Single and combined edits to a 68-residue minibinder against an Rrf2 family regulator

The target is an Rrf2 family transcriptional regulator from Bacteria, and the sequence used may be one domain of the full protein. Regulators of this family bind DNA through a winged helix-turn-helix fold.

Target sequence: MKINTRVRYAVRMMADIASHASRGPVPLREVAERQGISRLYLSQLAAPLRNAGLLRSVWGNKGGYLTTRPPKEITLLEIIEAVDGPVSVLDCVIDPALCDRSESCPALEVWRDINAAIVRILERHTLEDLVRPSADAGAPAPSVCIQPKIVGA

Starting binder sequence: PSRVLELARAGDVDAFLHEVLSLRNSYDPGDDEAFHFFNRALMRVEREGAPSMEEVAYRIIAFQRRKQ

Modelled complex:
Amino acid sequence: MKINTRVRYAVRMMADIASHASRGPVPLREVAERQGISRLYLSQLAAPLRNAGLLRSVWGNKGGYLTTRPPKEITLLEIIEAVDGPVSVLDCVIDPALCDRSESCPALEVWRDINAAIVRILERHTLEDLVRPSADAGAPAPSVCIQPKIVGA
Amino acid sequence: PSRVLELARAGDVDAFLHEVLSLRNSYDPGDDEAFHFFNRALMRVEREGAPSMEEVAYRIIAFQRRKQ
């Protein structure tokens, strides 16, 4: 299983908004500047996050985005499934018909157990785990992922 | 000529940005290389506007050829 860039950026966006919400709605321009993500792409991510009930928009000059619930109530599983669909380690976990031996495959039960363990871990972690306590340590809050490699100039 | 190059030469920043985003969306969401390439392309045009578009269009064309 791979946590793709769509998921990573959705998590970074949500964590950034949660980290800066004490001063009111967070404009996407500010998220884009802090996270190094195109404003247009953040706008595209915002739609599924709003549709899943994780973000809400506030219009006007001091508008922007807010999370709909406190960070401790928003799970990583919710964010991942909002932008990327149900968590699956293999196609045969979601659709057993894709495996030649799905009806009697002993490995399928192992894969289901692994998948369930991953889901349980993602349900236990929330945005609060990703929001660092204060920047008073003097360093910018790191993302929850390794910085992606820069491609091209 | 490709659609991105046509839009770059027309000078339509908004249409160019939306075409570039549409191209990103045509790649696998899990293709990190494509994602990072198009994110940088979008951010450059968002920052620099029309003067950057023709060079960005040529880089997109080169990228597409490498992925084929």
């Amino acid at each position: 299983m791979k946590i793709n860039t769509r998921v990573r950026y959705a998590v970074r966006m949500m964590a950034d908004i949660a980290s800066h919400a004490s001063r009111g709605p967070v404009p996407l321009r500010e998220v884009a500047e802090r996270q190094g993500i195109s404003r247009l792409y953040l706008s595209q991510l915002a739609a599924p996050l709003r549709n899943a009930g994780l973000l809400r928009s506030v219009w006007g000059n001091k508008g922007g985005y807010l999370t709909t619930r406190p960070p401790k109530e928003i799970t990583l599983l919710e964010i991942i499934e909002a932008v990327d669909g149900p968590v699956s380690v293999l196609d045969c976990v979601i659709d057993p018909a894709l495996c030649d031996r799905s009806e009697s495959c002993p490995a399928l039960e192992v894969w289901r157990d692994i998948n369930a363990a991953i889901v349980r871990i993602l349900e236990r972690h929330t945005l609060e785990d990703l929001v660092r306590p204060s920047a008073d340590a003097g360093a910018p809050a790191p993302s929850v992922c390794i910085q992606p490699k820069i491609v091209g100039a | 000529p490709s659609r991105v190059l046509e839009l770059a030469r027309a000078g339509d920043v908004d249409a160019f940005l939306h075409e570039v985003l549409s191209l990103r969306n045509s790649y696998d969401p899990g293709d990190d290389e494509a994602f990072h390439f198009f994110n940088r392309a979008l951010m450059r045009v968002e920052r620099e506007g029309a003067p950057s578009m023709e060079e960005v269009a040529y880089r997109i064309i080169a990228f597409q050829r490498r992925k084929q």

The binder sits on a site built from two stretches of the target, with a smaller contribution from its C-terminal tail. The first stretch holds K2 in a loop and T5, R8 and Y9 in a helix. The second runs from the loop residues G36, I37 and S38 into a helix carrying R39, L40, Y41 and Q44. The site therefore offers positive charge at one end, aromatic and greasy surface in the middle, and exposed backbone in the loop. Helix 3 of the binder supplies most of the contacts, through D32, F35, N39, L42, M43 and E46, while L21 and N25 on helix 2 reach L40, Y41 and Q44. All structures and binding effects described here are model predictions, not measurements, and experiments could show something different.

Each mutant was compared with the working design, meaning the best design up to that point, which at the outset was the starting binder.

Mutant 1. The edit N39Q, in the middle of helix 3, was predicted to bind far worse, and the working design was kept. N39 made hydrogen bonds through its side chain to the backbone of G36 and S38 in the target loop. With Q39 the model no longer placed the binder confidently. Glutamine carries the same amide on a longer chain, so the extra length probably suited this spot poorly.

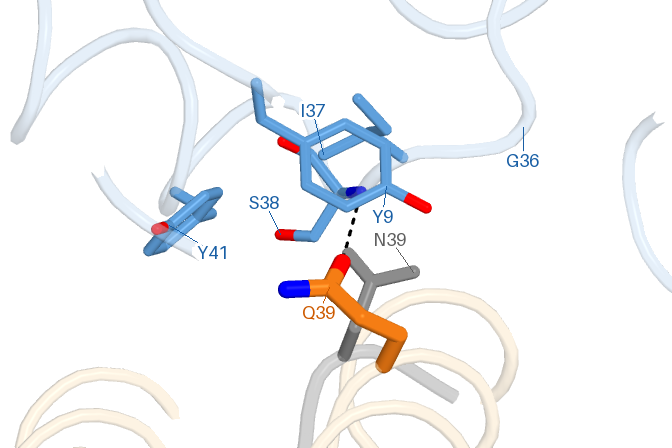
Close-up of N39Q with target residues Y9, G36, I37, S38 and Y41; the old side chain is gray, the new one orange and the target's residues blue. These views use one predicted model apiece and draw its polar contacts as dashes; the description keeps to bonds found in a majority of the models.

Mutant 2. The edit F35M, on helix 3, was inferior by the score, and by a wide margin, so it was not carried forward. F35 lay against T5, Y9 and Y41 of the target. No reliable placement was obtained with M35. Methionine is greasy but not aromatic, and in this design it may have been a weaker partner for the two tyrosines.

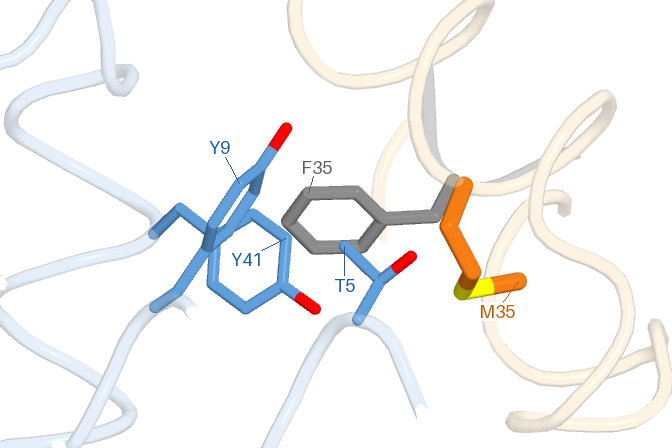
Close-up of F35M with target residues T5, Y9 and Y41.

Mutant 3. The edit D32S, near the start of helix 3, was predicted to diminish binding greatly, and the working design stood. D32 formed salt bridges with K2 and R8 of the target and hydrogen bonds to both the backbone and the side chain of T5. The binding pose was lost to confident prediction with S32. Serine is polar but uncharged, so it cannot replace the salt bridges, which is a likely reason for the loss.

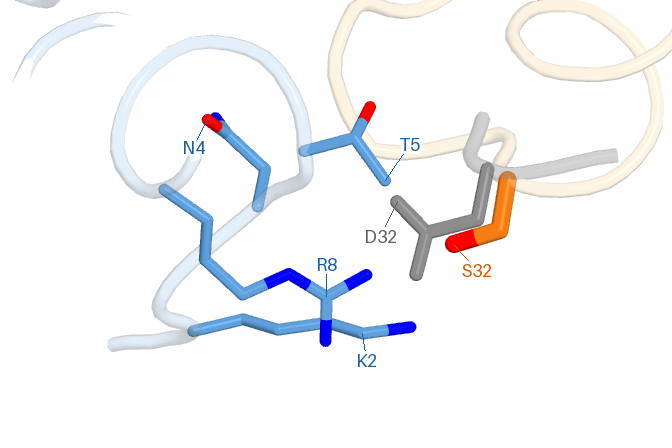
Close-up of D32S with target residues K2, N4, T5 and R8.

Mutant 4. The edits D32Y, M43L and R59V were made together. Predicted binding was sharply reduced, and none of the three was kept. D32 held K2, R8 and T5, M43 lay on G36, I37 and S38, and R59 on helix 4 only grazed A153 in the target's tail. The model gave no dependable arrangement for the triple mutant. Loss of the negative charge facing K2 and R8 may have contributed, but the trial does not separate the three edits.

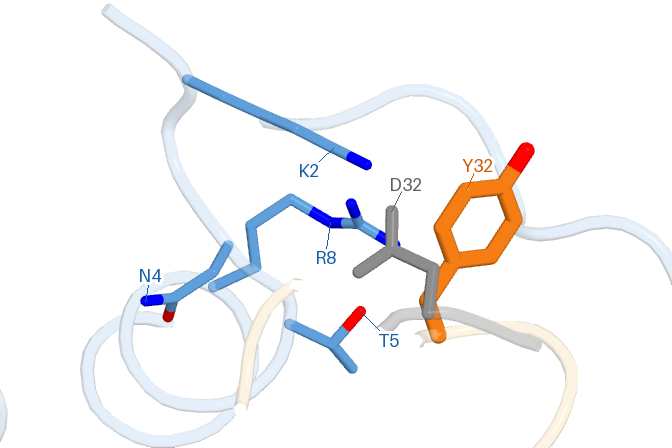
Close-up of D32Y, laid onto the earlier design's pose, with target residues K2, N4, T5 and R8.

Mutant 5. The edit A50P, on helix 4, was predicted to be very harmful, and the working design was unchanged. A50 had no steady contact with the target, so the interface does not explain the result. With P50 the predicted complex was no longer confident. Proline is often poorly tolerated within helices, and the edit may have disturbed the binder's own fold.

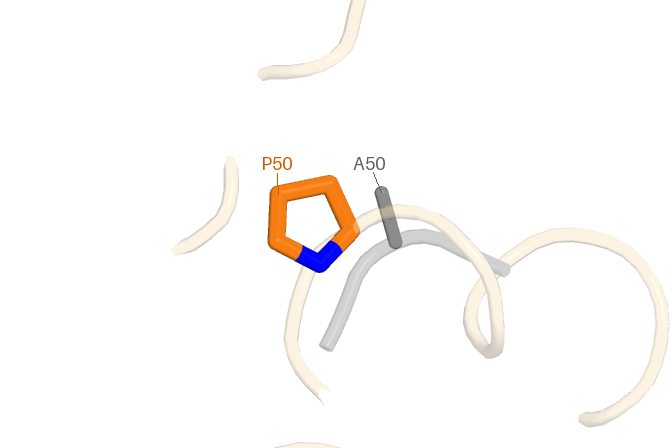
Close-up of A50P, where no target residue is close enough to be drawn.

Mutant 6. The edit E46D, toward the end of helix 3, left a design predicted to bind far worse, and E46 was retained. E46 made hydrogen bonds to S38 and to the backbone of R39 and L40, and also lay against S38 and R39. Those contacts could not be assigned with any confidence for D46. Aspartate keeps the charge but is shorter, so reach probably matters here.

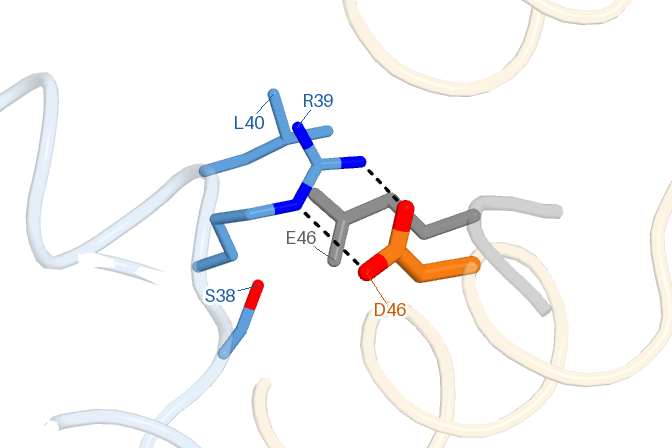
Close-up of E46D with target residues S38, R39 and L40.

Mutant 7. The edit N39S was far inferior by the score, and the working design carried on as before. The asparagine it replaced bonded to the backbone of G36 and S38. S39 gave no trustworthy binding pose. Serine is polar but small and lacks the amide group, so it probably could not serve both backbone positions as asparagine did.

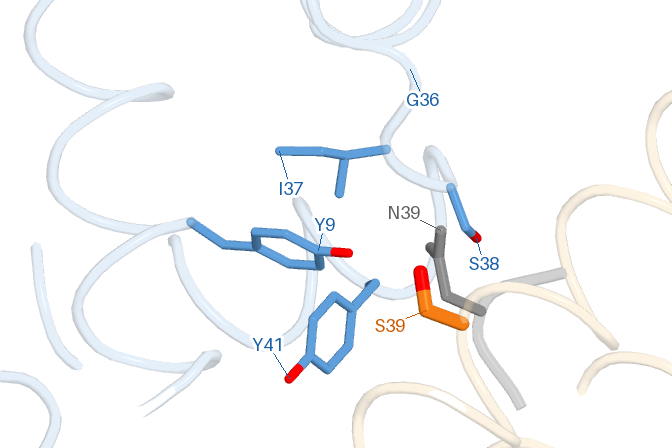
Close-up of N39S with target residues Y9, G36, I37, S38 and Y41.

Mutant 8. The edit G30Y, in the loop before helix 3, left predicted binding essentially unchanged, and it was not adopted. G30 had only brushed K2 and N4 of the target, whereas Y30 lay firmly against both. Elsewhere, R40 of the binder lost its packing on A153. The larger side chain thus gained contact without a predicted benefit, perhaps because this edge of the site adds little.

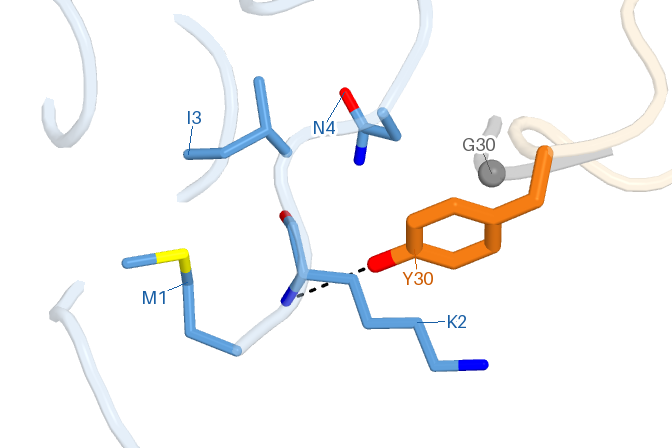
Close-up of G30Y with target residues M1, K2, I3 and N4.

Mutant 9. The edits R40T, L42S and E46W, all on helix 3, were combined. Together they were predicted to be severely harmful, and all were dropped. R40 had bonded to and packed on G152 and A153 in the target's tail, L42 had covered S38, and E46 had bonded to S38, R39 and L40. No confident complex was predicted. Tryptophan cannot supply the negative charge of E46, which may be part of the cause, though the edits were not tested apart here.

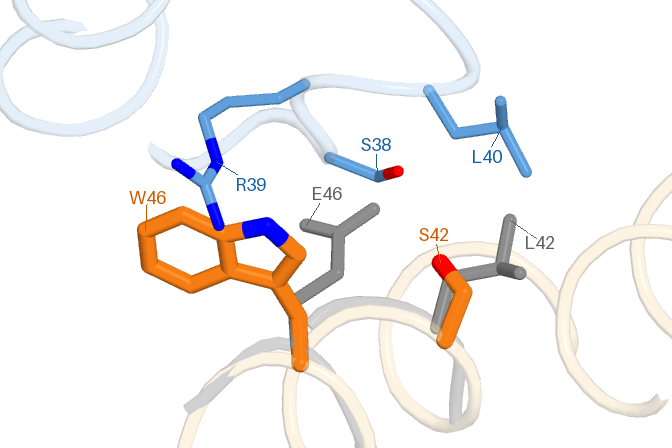
Close-up of E46W and L42S, laid onto the earlier design's pose, with target residues S38, R39 and L40.

Mutant 10. For the edit E46Q, predicted binding fell steeply, and the working design was kept. Glutamine is close to glutamate in size and can still form hydrogen bonds, but it has no charge. Even so, the contacts of E46 with S38, R39 and L40 were not confidently reproduced by Q46. This suggests that the negative charge itself is useful at this position.

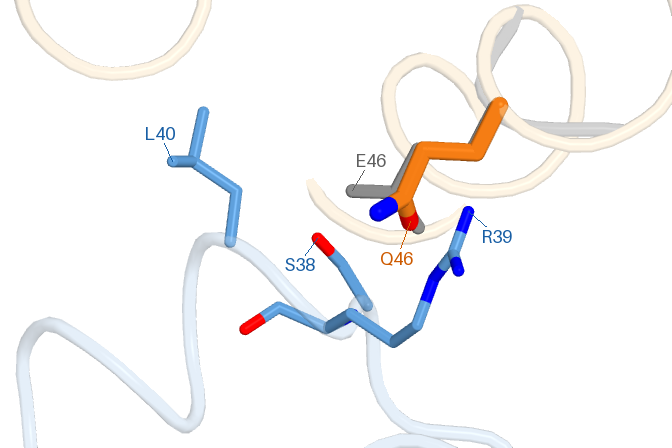
Close-up of E46Q, laid onto the earlier design's pose, with target residues S38, R39 and L40.

Mutant 11. The edit G30T was predicted to be harmless but not helpful, scoring about level with the working design, which was not replaced. T30 settled against K2 and N4, where G30 had made only slight contact. As the gain in contact brought no predicted gain in binding, a small side chain seems to be tolerated in this loop rather than needed.

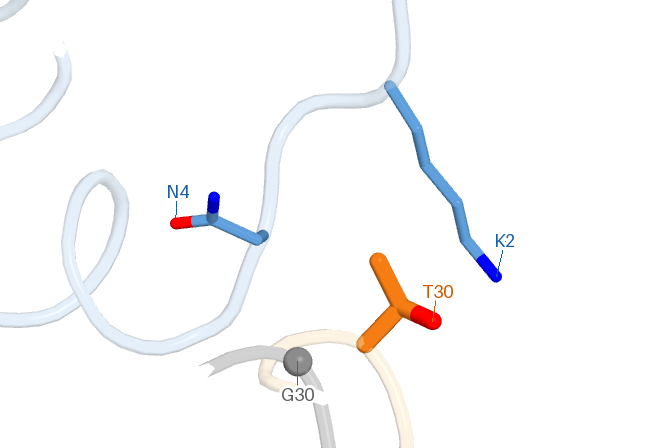
Close-up of G30T with target residues K2 and N4.

Mutant 12. The edit L42F, on helix 3, was predicted to bind much worse, and L42 stayed. L42 rested on S38 in the target loop. With F42 the model could not settle on a binding pose. Phenylalanine is also greasy but bulkier and aromatic, so the likelier problem is size rather than polarity.

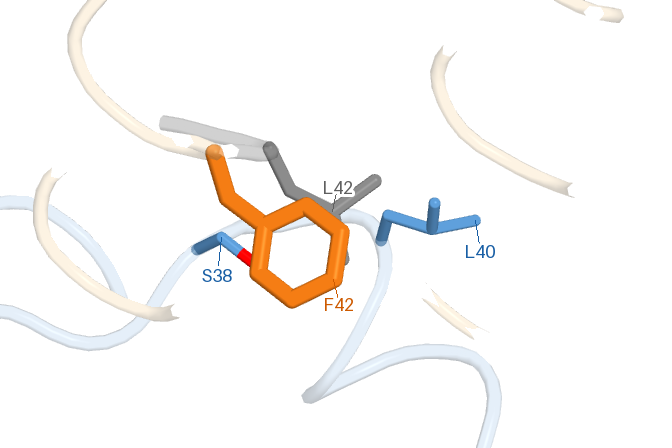
Close-up of L42F with target residues S38 and L40.

Mutant 13. The edits L21A, E33M and R40W were introduced together. The combination was far inferior by the score, and none was carried forward. L21 on helix 2 had covered L40, Y41 and Q44, while E33 touched V151 and R40 held G152 and A153, all three in the target's tail. The complex was no longer predicted with confidence. Alanine offers much less greasy surface than leucine, which may have mattered, but the loss cannot be assigned to one edit.

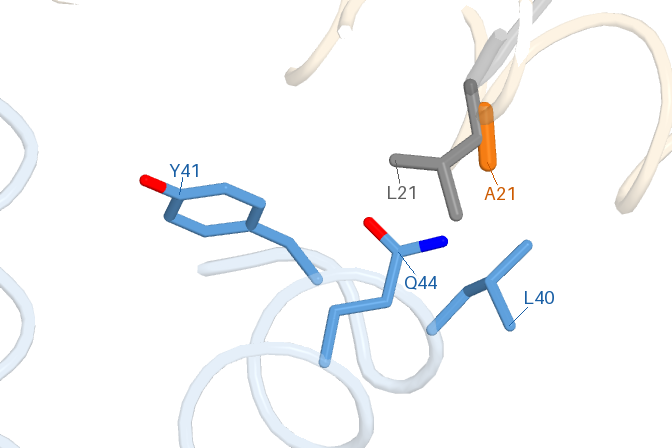
Close-up of L21A with target residues L40, Y41 and Q44.

Mutant 14. The edit E46K was predicted to diminish binding heavily, leaving the working design in place. It reversed the charge of a residue that bonded to S38 and to the backbone of R39 and L40. K46 had no confident placement at the interface. A positive side chain close to R39 of the target would be expected to meet some repulsion.

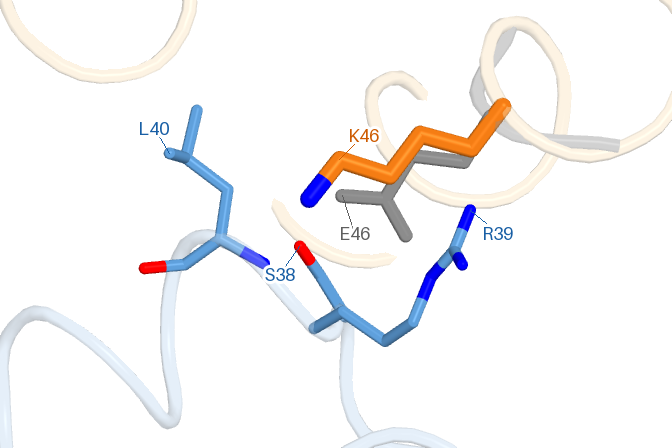
Close-up of E46K, laid onto the earlier design's pose, with target residues S38, R39 and L40.

Mutant 15. The edit M43S, on helix 3, greatly reduced predicted binding, and M43 was retained. The methionine had lain across G36, I37 and S38 of the target loop. S43 yielded no pose that could be relied on. Serine is small and polar, so it probably left the greasy contact with I37 unfilled.

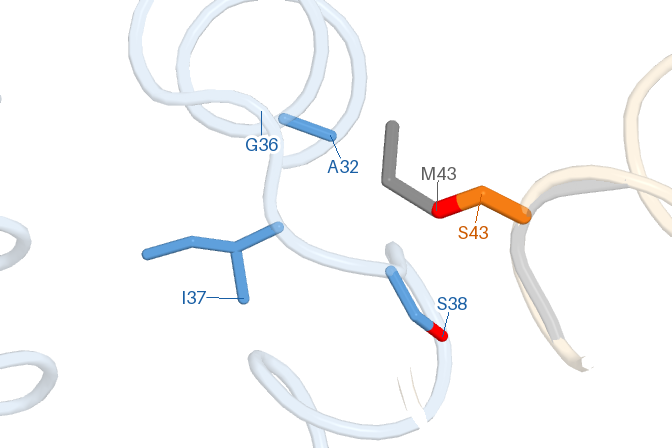
Close-up of M43S, laid onto the earlier design's pose, with target residues A32, G36, I37 and S38.

Mutant 16. The edits F35V, N39Y and R40E were made at once. The result was predicted to bind far worse, and the working design remained. F35 had packed on T5, Y9 and Y41, N39 had bonded to the backbone of G36 and S38, and R40 had held G152 and A153. None of these contacts was confidently retained. Tyrosine lacks the amide of N39, a plausible contributor, but the trial leaves the share of each edit open.

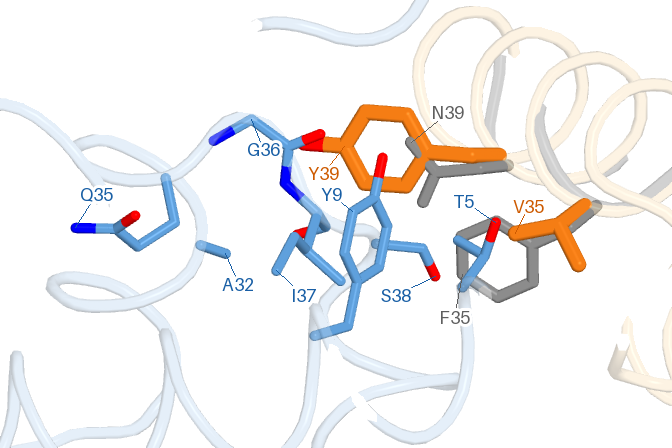
Close-up of N39Y and F35V, laid onto the earlier design's pose, with target residues T5, Y9, A32, Q35, G36, I37 and S38.

Mutant 17. The edit F35Q was predicted to be strongly harmful and was rejected. Here the contacts could be followed. Q35 still touched T5 and gained a hydrogen bond to Y41, but the packing on Y9 and Y41 was gone. The backbone of G30 gained a hydrogen bond to K2, and R40 lost its packing on A153. The new polar contacts apparently did not make up for the greasy surface lost in the middle of the site.

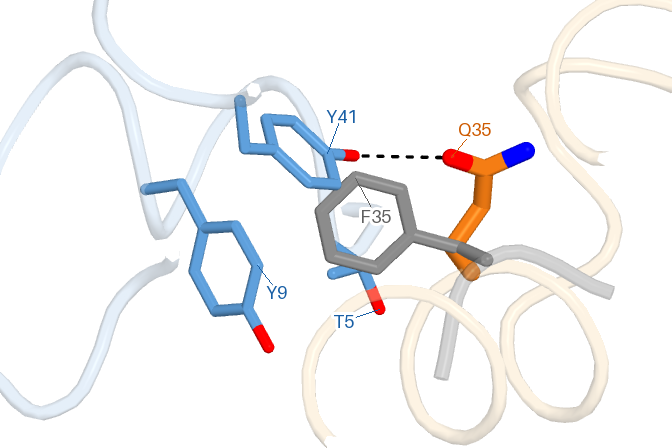
Close-up of F35Q with target residues T5, Y9 and Y41.

Mutant 18. The edit R24M, on helix 2, was predicted to boost binding by a large margin, and it became the working design. R24 had no steady contact with the target, whereas M24 packed on Y41. In the loop before helix 3, P29 also gained packing on R6. Exchanging a charged side chain for a greasy one beside an aromatic residue probably favored the contact with Y41.

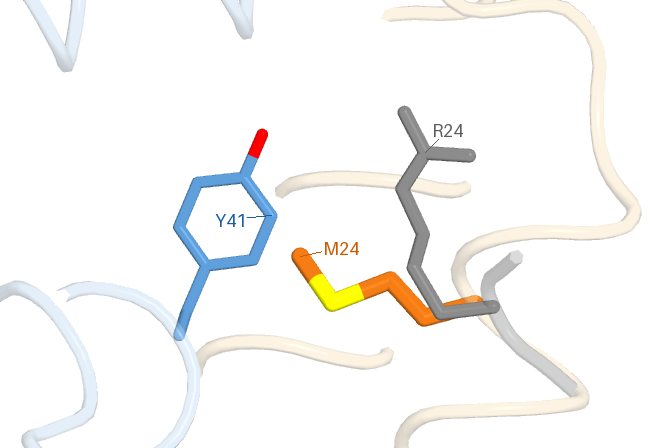
Close-up of R24M with target residue Y41.

Mutant 19. The edits H18R, F35M and I61E were added together to the design carrying R24M. The mutant was clearly superior by the score and became the new working design. R18 only skimmed L40, as H18 had, and residue 61 on helix 4 had no steady target contact before or after. M35 kept the packing on T5 and Y41 that F35 had in that design, and N39 gained packing on Y9. These modest changes do not fully explain the gain, nor can it be credited to any one edit. F35M alone had been predicted to be harmful in the starting binder, so its effect seems to depend on its surroundings.

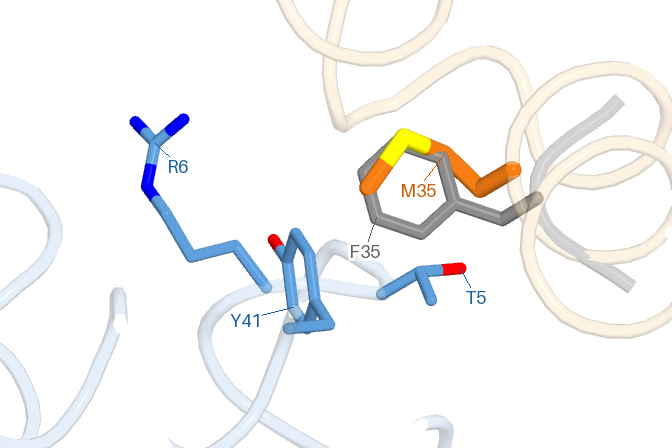
Close-up of F35M with target residues T5, R6 and Y41.

The best design overall was mutant 19, which carries R24M, H18R, F35M and I61E and was predicted to bind far better than the starting binder.

Final binder sequence: PSRVLELARAGDVDAFLREVLSLMNSYDPGDDEAMHFFNRALMRVEREGAPSMEEVAYRIEAFQRRKQ

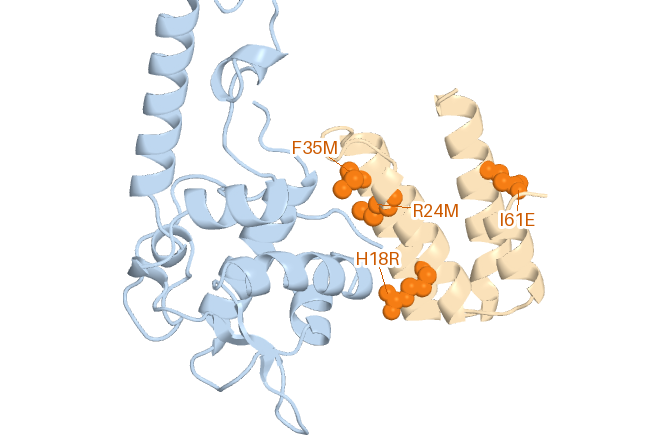
The whole final complex, with the target in pale blue, the binder in pale orange and the side chains that differ from the start shown as orange spheres.

What this target wants from a binder, as far as the predictions go, is a helix that matches three kinds of surface. At the end near K2 and R8, they favor a negative charge at position 32. Serine there was predicted to be harmful, and tyrosine appeared only in a failed combination. At the loop of G36, I37 and S38, they favor asparagine at position 39, leucine at 42 and methionine at 43. Beside S38, R39 and L40, they favor glutamate at 46, with both its length and its charge, since aspartate, glutamine and lysine each failed alone.

Around Y41, the predictions favor greasy side chains: methionine at position 24 and probably leucine at 21, whose loss was tested only alongside other edits. Position 35 also seems to want a greasy residue. Phenylalanine served the early design and methionine the final one, while glutamine was predicted to be harmful. Which greasy residue is better there appears to depend on the rest of the binder.

Filling position 30 against K2 and N4 brought no predicted gain. Contacts with the target's tail also seem dispensable, as the final interface does without them. The predictions advise against proline at position 50, and against shortening, enlarging or neutralizing the polar side chains that hold the loop and the charged end.